Target, a biotin-requiring enzyme from Peptococcus (possibly one domain of it): MTTLQMPQLSDDMTEALLCAWLVDEGAHFSAGEALYEVETDKVVAQIEADHAGTLLRQLAEAGEPVPCGADVAEVRYDDR

Starting antibody Fv: VH: DVQLQESGPSLVKPSQTLSLTCSVTGDSVSTKTYSWIRKFPGNRLEYMGFVFYDGDAYYNPSLKSRISITRDTSKNQYYLDLNSVTTEDTATYYCANFPLKYWGQGTLVTVSA VL: DIVLTQSPATLSVTPGNSVSLSCRASQSISRQLHWYQQKSHESPRLLIKYAKRLESGIPSRFSGSGSGTDFTLSINSVETEDFGMYFCQQKYSLPFTFGGGTKLEIK

In silico complex, binder last:
């Protein structure tokens, strides 16, 4: 089980708005698949999975500002 | 949309294996995670375990030596096997998706001689 | 295992009045607390996710609050269709566990 944190997308960023979840809890995702969408005052970005896995928990909700480094998701990466 | 339906025997004798099937429509056991929950007489709910998209499973430690959750992706079904049952396993058994938003209607299984 | 203690065990109310149901966790579970309704001869119905997120299709008279160890489900102006069992559930850590339930009944 791995906890994913809100990335820092720019040097002066302190938080981002979580706009939408793109993967449901319990769903499998592929490497490179967009997991959620975020917005800052400068950009809208999709946060992609580093590895294939299953989304277990959505620790932040859509419409919530989330600080950089705060927990956003818990996943189970495939590693057979 | 998503529908789940439990099936299996309603009466099982002590020491036997309780075996149930959940048939899933409107979603896929090959891409999603699915659960088994039971409700005892007296309204106590127990989360029994779940099976991942790839067939790996989590089991509640209280059941670990007795429980197996498996699936058949070609039939879009997943299964509960509970070994060595006693009368204390009498309960209504539910299948549900991982978020517990979609539930089957439940099947009462009575364990009795 | 995380124990969820629901109180009261039974709550009698006249329709039109408002009620609050309590769920207390044996350790902090952040906002990983979910609420279900179960009427006689029916399957559980998801009402609220993550302490306060109202599920689609659930009437707005239902609301949830709390974080950490103390959580509340509120029903504003109870309707006759609301009578039944209410369960809280945590998904903070495995094994996932349910509270013992609160029975909401007509006074």
């Amino acid at each position: 089980m791995t906890t994913l944190q809100m990335p820092q997308l720019s040097d002066d960023m302190t938080e981002a708005l979580l706009c939408a979840w793109l993967v449901d809890e319990g769903a499998h995702f592929s490497a490179g698949e967009a997991l959620y969408e975020v917005e800052t005052d400068k950009v809208v970005a999709q946060i992609e999975a580093d590895h294939a896995g299953t989304l277990l928990r959505q620790l932040a909700e859509a419409g919530e500002p989330v600080p950089c480094g705060a927990d956003v998701a818990e996943v189970r990466y495939d590693d057979r | 949309d998503v529908q789940l339906q439990e099936s299996g025997p309603s009466l099982v004798k002590p020491s036997q294996t309780l075996s149930l099937t959940c048939s899933v429509t409107g979603d896929s056991v090959s891409t999603k995670t699915y659960s088994w929950i039971r409700k005892f007489p007296g309204n106590r709910l127990e989360y029994m375990g779940f099976v991942f998209y790839d067939g790996d499973a989590y089991y509640n430690p209280s059941l670990k030596s007795r429980i197996s959750i498996t699936r058949d992706t070609s039939k879009n079904q997943y299964y509960l096997d509970l070994n060595s049952v006693t009368t204390e396993d009498t309960a209504t058994y539910y299948c549900a998706n991982f978020p517990l938003k979609y539930w089957g209607q439940g099947t009462l299984v009575t364990v009795s001689a | 295992d995380i124990v969820l203690t629901q109180s009261p065990a039974t709550l009698s109310v006249t329709p039109g009045n408002s009620v609050s149901l309590s769920c207390r966790a044996s350790q902090s579970i952040s906002r990983q607390l979910h609420w279900y309704q179960q009427k006689s001869h029916e399957s559980p119905r998801l009402l609220i996710k993550y302490a306060k997120r109202l599920e689609s299709g659930i009437p707005s008279r239902f609301s949830g609050s709390g974080s950490g160890t103390d959580f509340t489900l509120s029903i504003n102006s109870v309707e006759t269709e609301d009578f039944g069992m209410y369960f809280c559930q945590q998904k903070y850590s495995l094994p996932f566990t349910f509270g013992g339930g609160t029975k909401l009944e007509i006074k």

The site comprised strand residues Gly26, Ala27, His28, Thr54, Leu56, Arg57, Gln58 and Arg76, and loop residues Glu25, Leu59, Ala60, Glu61 and Asp78. H: and L: mark the antibody's heavy and light chains, target residues have no prefix, and numbering is sequential along each chain. Every structure and binding outcome here was computed, and none was measured. Each mutant was compared with the parent sequence, the best design up to that point.

L:Lys91Arg changed a CDR-L3 lysine that only grazed Glu25 and Arg57. On a quick pass, it was predicted to be binding-neutral and was not kept. The arginine just brushed Arg57, while L:Lys49 gained a salt bridge with Glu25. Swapping positive charges at so loose a contact probably changed little.

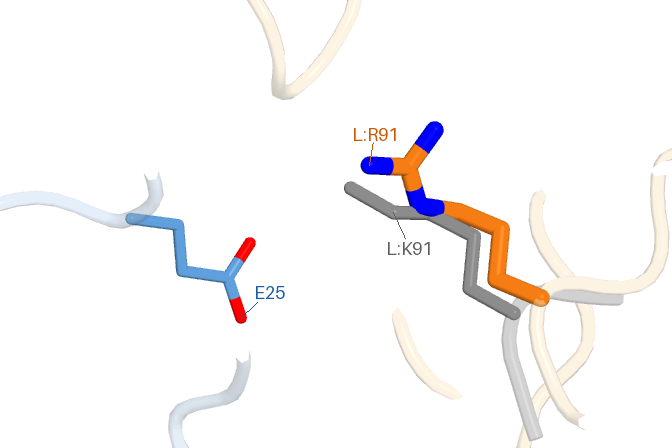
L:Lys91Arg near Glu25, with the old side chain gray, the new one orange and the target blue. These views use one predicted model apiece and draw its polar contacts as dashes; some don't hold up in repeat predictions, and the text doesn't count them.

H:Thr31Leu + H:Phe98Tyr altered a CDR-H1 residue that hydrogen-bonded with His28, backbone to backbone, and a CDR-H3 ring resting on Glu25, Gly26 and Leu56. The mutant showed a large loss of predicted affinity. It had no reliable placement on the target. The added hydroxyl may have fitted poorly, but neither mutation could be blamed individually.

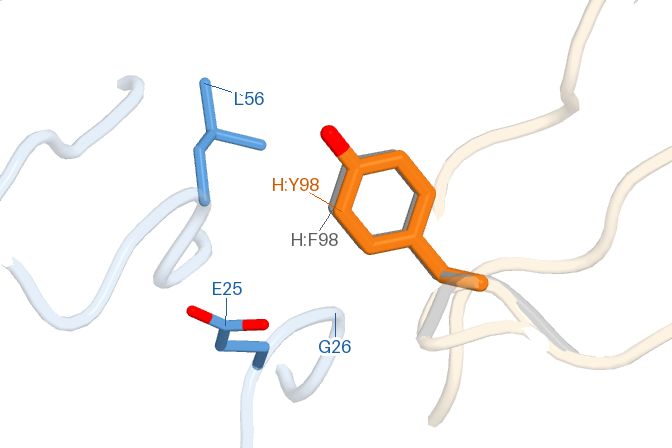
H:Phe98Tyr overlaid on the parent's pose, with Glu25, Gly26 and Leu56.

H:Thr31Arg + L:Gln32Phe changed the same His28 partner and a CDR-L1 glutamine that scarcely reached Arg57 and Leu59. This binder was predicted to outbind the parent sequence and replaced it. H:Arg31 kept the backbone bond, and L:Phe32 packed against Arg57 and Leu59. The L:Lys91 backbone gained a hydrogen bond to Arg57, and an unfavorable approach between H:Asp54 and Asp78 disappeared. An aromatic ring plausibly suited the neighboring leucine and arginine, though the mutations were not tested separately.

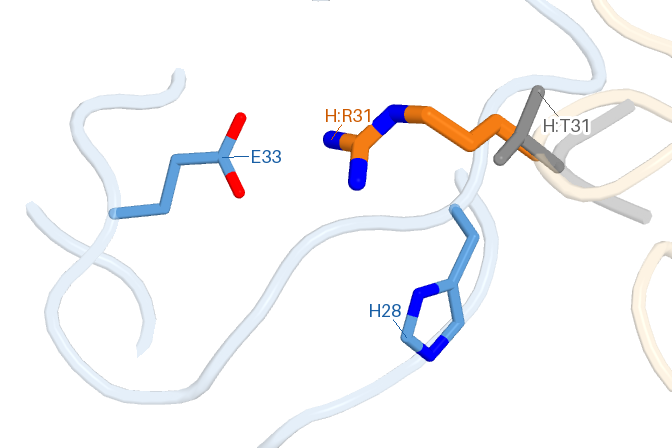
H:Thr31Arg with His28 and Glu33.

L:Tyr92Phe removed the hydroxyl from a CDR-L3 residue whose backbone hydrogen-bonded to Arg57. The prediction was that it hurt binding badly. The complex could not be modelled with confidence, which the parent's backbone contact did not explain.

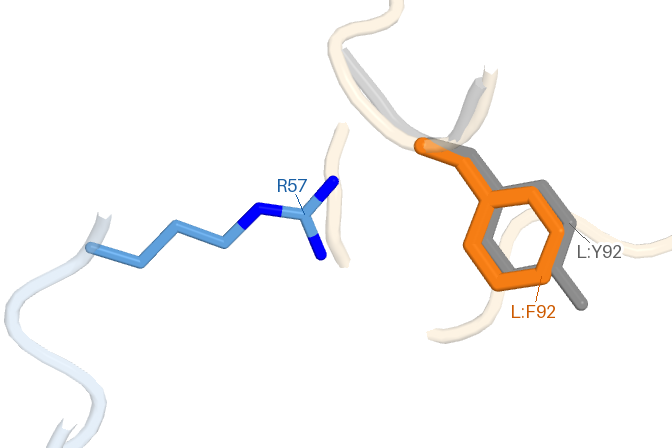
L:Tyr92Phe overlaid on the parent's pose, with Arg57.

H:Thr33Ser trimmed a CDR-H1 threonine that lay against Gly26 and hydrogen-bonded to its backbone through both main chain and side chain. Predicted affinity fell sharply. Serine preserved these contacts, but H:Asp54 again approached Asp78. That repulsion may have contributed, and threonine's methyl group may have improved the fit or steadied the backbone.

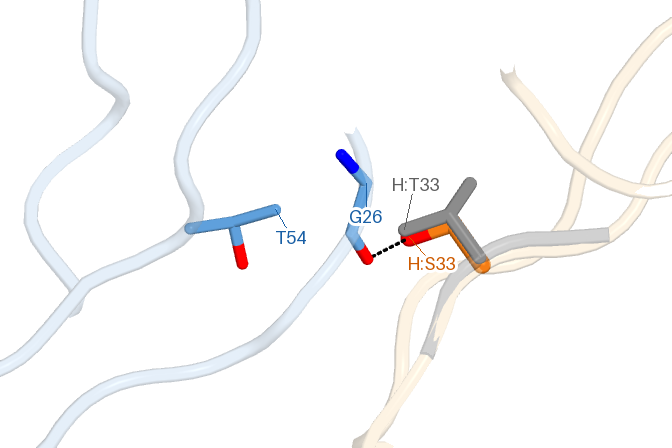
H:Thr33Ser with Gly26 and Thr54.

H:Thr33Arg + H:Asp54Thr replaced that threonine and a CDR-H2 aspartate in marginal contact with Arg76. The binder was expected to underperform the parent sequence by far. No dependable binding arrangement emerged. Arginine was perhaps too bulky so close to the target backbone, although the second mutation could also have mattered.

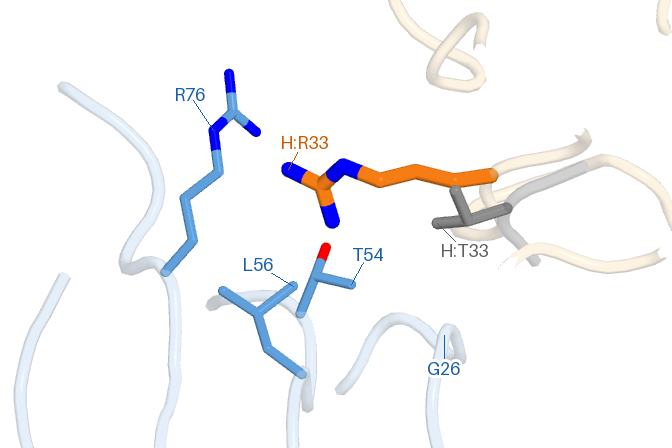
H:Thr33Arg overlaid on the parent's pose, with Gly26, Thr54, Leu56 and Arg76.

H:Tyr53Lys + L:Tyr92Gln exchanged the CDR-H2 tyrosine that packed against and hydrogen-bonded to His28 and Asp78, along with the light-chain tyrosine bonded to Arg57. In the model, the pair seemed to damage binding severely. The antibody's position became uncertain. Losing aromatic surface was a possible cause, but the two effects could not be separated.

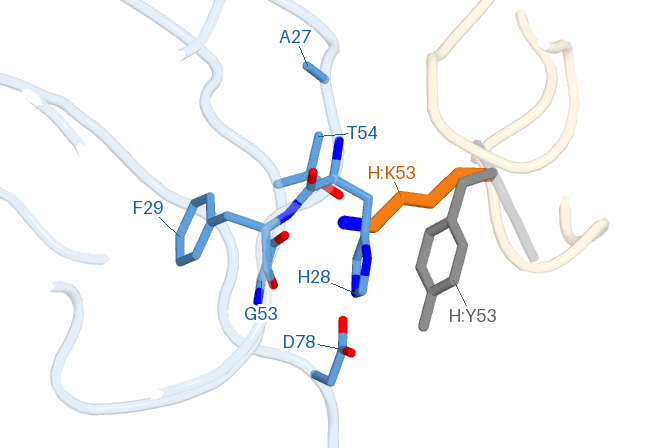
H:Tyr53Lys overlaid on the parent's pose, with Ala27, His28, Phe29, Gly53, Thr54 and Asp78.

L:Arg53Phe replaced a CDR-L2 arginine that lay along Glu61, formed a salt bridge with it and hydrogen-bonded to the Gln58 backbone. The result was a steep drop in computed affinity. Phenylalanine retained only the packing against Glu61, and the pose shifted. This acidic spot apparently needed a positive charge and a hydrogen-bond donor, and the ring offered neither.

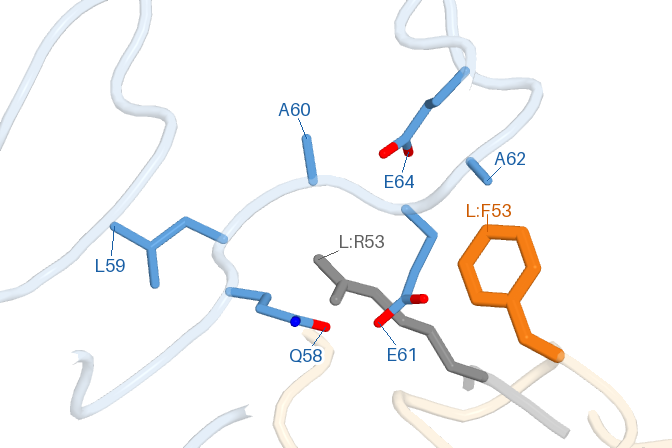
L:Arg53Phe with Gln58, Leu59, Ala60, Glu61, Ala62 and Glu64.

H:Phe98Asp put an acid in place of the ring covering Gly26 and Leu56. This binder was predicted to underperform the parent sequence. Aspartate made only glancing contact with Glu25 and Gly26 and missed Leu56. It probably left nonpolar surface uncovered while bringing a like charge toward Glu25.

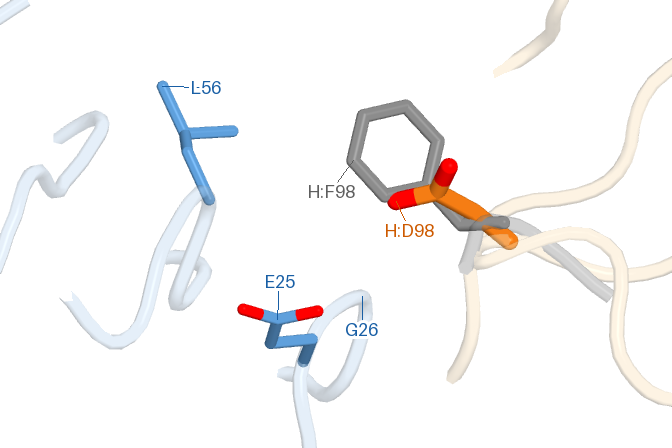
H:Phe98Asp with Glu25, Gly26 and Leu56.

H:Phe52His changed a CDR-H2 ring that sat against Thr54 and Arg76. Modelling suggested that it hurt binding greatly. Histidine kept Arg76 but lost Thr54, so the smaller, more polar ring likely covered this patch less well.

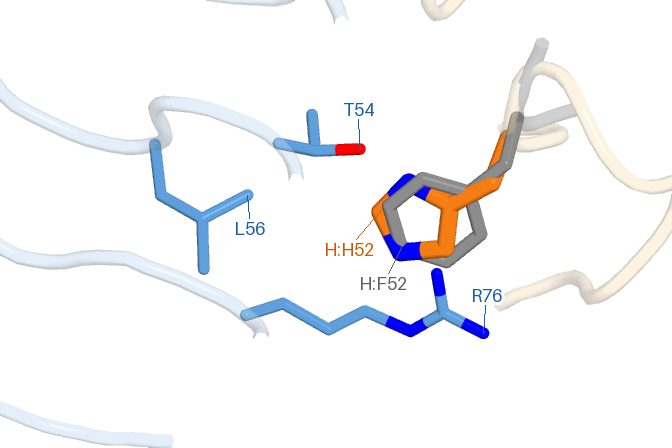
H:Phe52His with Thr54, Leu56 and Arg76.

H:Lys32Asn replaced a CDR-H1 lysine that packed against Ala27 and, in this parent, formed a salt bridge with Asp24. The mutant gained predicted affinity and became the parent sequence. Asparagine held on to Ala27 and gave up the salt bridge, so the contacts did not account for the gain. Exposed salt bridges often contribute little.

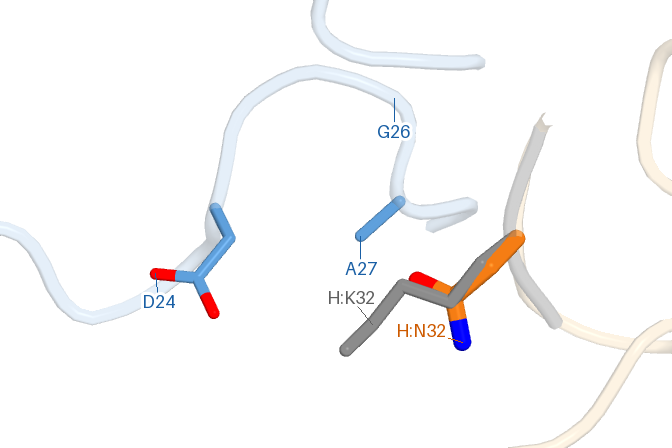
H:Lys32Asn with Asp24, Gly26 and Ala27.

H:Arg31Ser shortened the residue whose backbone paired with that of His28. The binder was predicted to match the parent sequence, and arginine stayed. Serine made the same backbone bond, suggesting that the arginine side chain added little. That pointed to L:Gln32Phe as the likelier source of the earlier paired gain, without proving it.

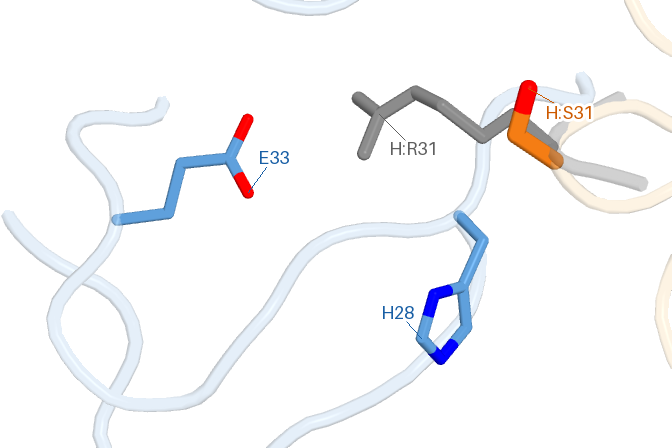
H:Arg31Ser with His28 and Glu33.

H:Tyr53Ile changed the tyrosine bridging His28 and Asp78, this time alone. It was predicted to weaken binding substantially. Isoleucine still packed against His28 but lost the hydrogen bonds and all contact with Asp78. Both tyrosine's reach and its hydroxyl probably mattered.

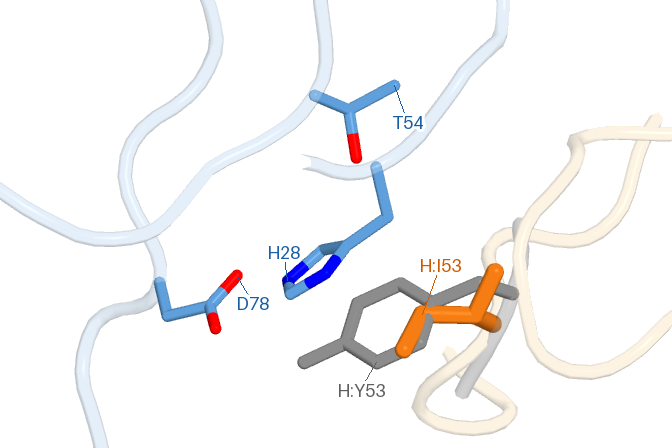
H:Tyr53Ile with His28, Thr54 and Asp78.

H:Phe98Leu substituted a smaller hydrophobic side chain for the ring over Gly26 and Leu56. The mutant lost predicted affinity. Leucine contacted only Gly26, and the salt bridge between L:Lys49 and Glu25 vanished. Aspartate had also missed Leu56, suggesting that hydrophobicity was insufficient without the reach of the ring.

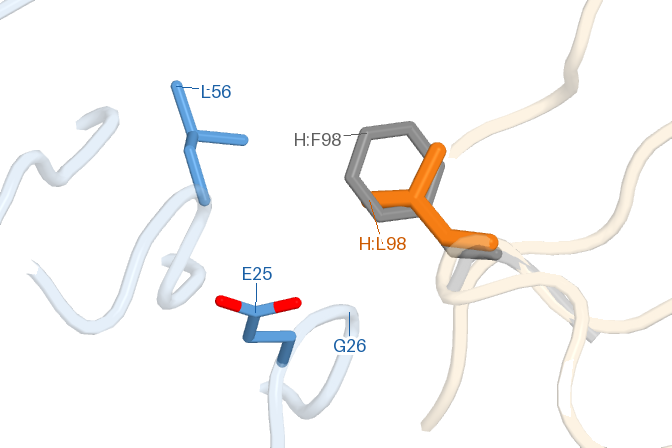
H:Phe98Leu with Glu25, Gly26 and Leu56.

L:Lys91Arg was tried again, now that the lysine's backbone hydrogen-bonded to Arg57. The binder was predicted to outbind the parent sequence and was kept. Arginine made the same backbone bond, leaving the gain unexplained by contacts. Since this mutation had been neutral before, its effect seemed to depend on the intervening changes, perhaps the neighboring L:Phe32.

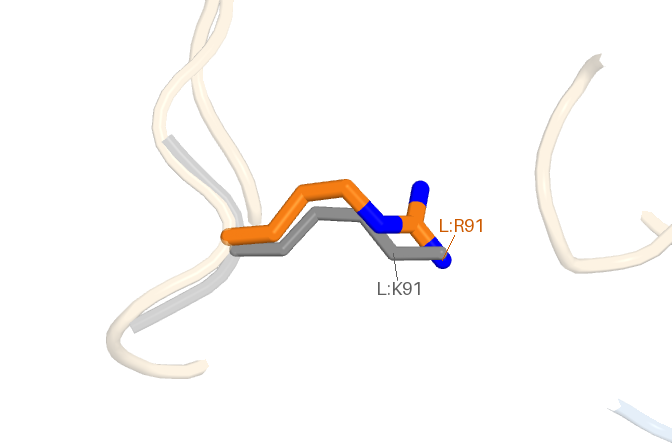
L:Lys91Arg, with no target residue close enough to be drawn.

The best design overall carried H:Thr31Arg + H:Lys32Asn + L:Gln32Phe + L:Lys91Arg. It had a confidently modelled interface and was predicted to bind far better than the starting antibody.

Final design: VH: DVQLQESGPSLVKPSQTLSLTCSVTGDSVSRNTYSWIRKFPGNRLEYMGFVFYDGDAYYNPSLKSRISITRDTSKNQYYLDLNSVTTEDTATYYCANFPLKYWGQGTLVTVSA VL: DIVLTQSPATLSVTPGNSVSLSCRASQSISRFLHWYQQKSHESPRLLIKYAKRLESGIPSRFSGSGSGTDFTLSINSVETEDFGMYFCQQRYSLPFTFGGGTKLEIK

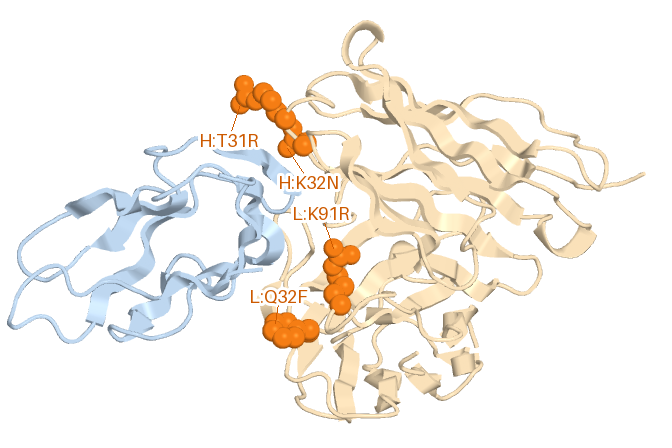
The final complex, with the target pale blue, the binder pale orange and side chains that differ from the start as orange spheres.

The predictions favored a binder that paired its CDR-H1 backbone with Gly26 and His28, using threonine at H:33, either arginine or serine at H:31, and asparagine rather than lysine at H:32. Aromatics carried much of the interface: H:Phe52 on Thr54 and Arg76, H:Tyr53 on His28 and Asp78, H:Phe98 on Gly26 and Leu56, and probably L:Phe32 on Arg57 and Leu59. Arg57 also took hydrogen bonds from the CDR-L3 backbone, where tyrosine was preferred at L:92 and, in the later background, arginine at L:91.

Glu61 called for a positively charged donor such as L:Arg53. Other polar contacts, never mutated, joined H:Asp56 to Arg76, L:Lys49 and L:Tyr50 to Glu25, and L:Arg31 to the Leu59 backbone. The predictions argued against shrinking the heavy-chain rings, removing the charge facing Glu61 and, more tentatively, placing acids near Glu25 or Asp78. Even the conservative H:Thr33Ser and L:Tyr92Phe were changes to avoid.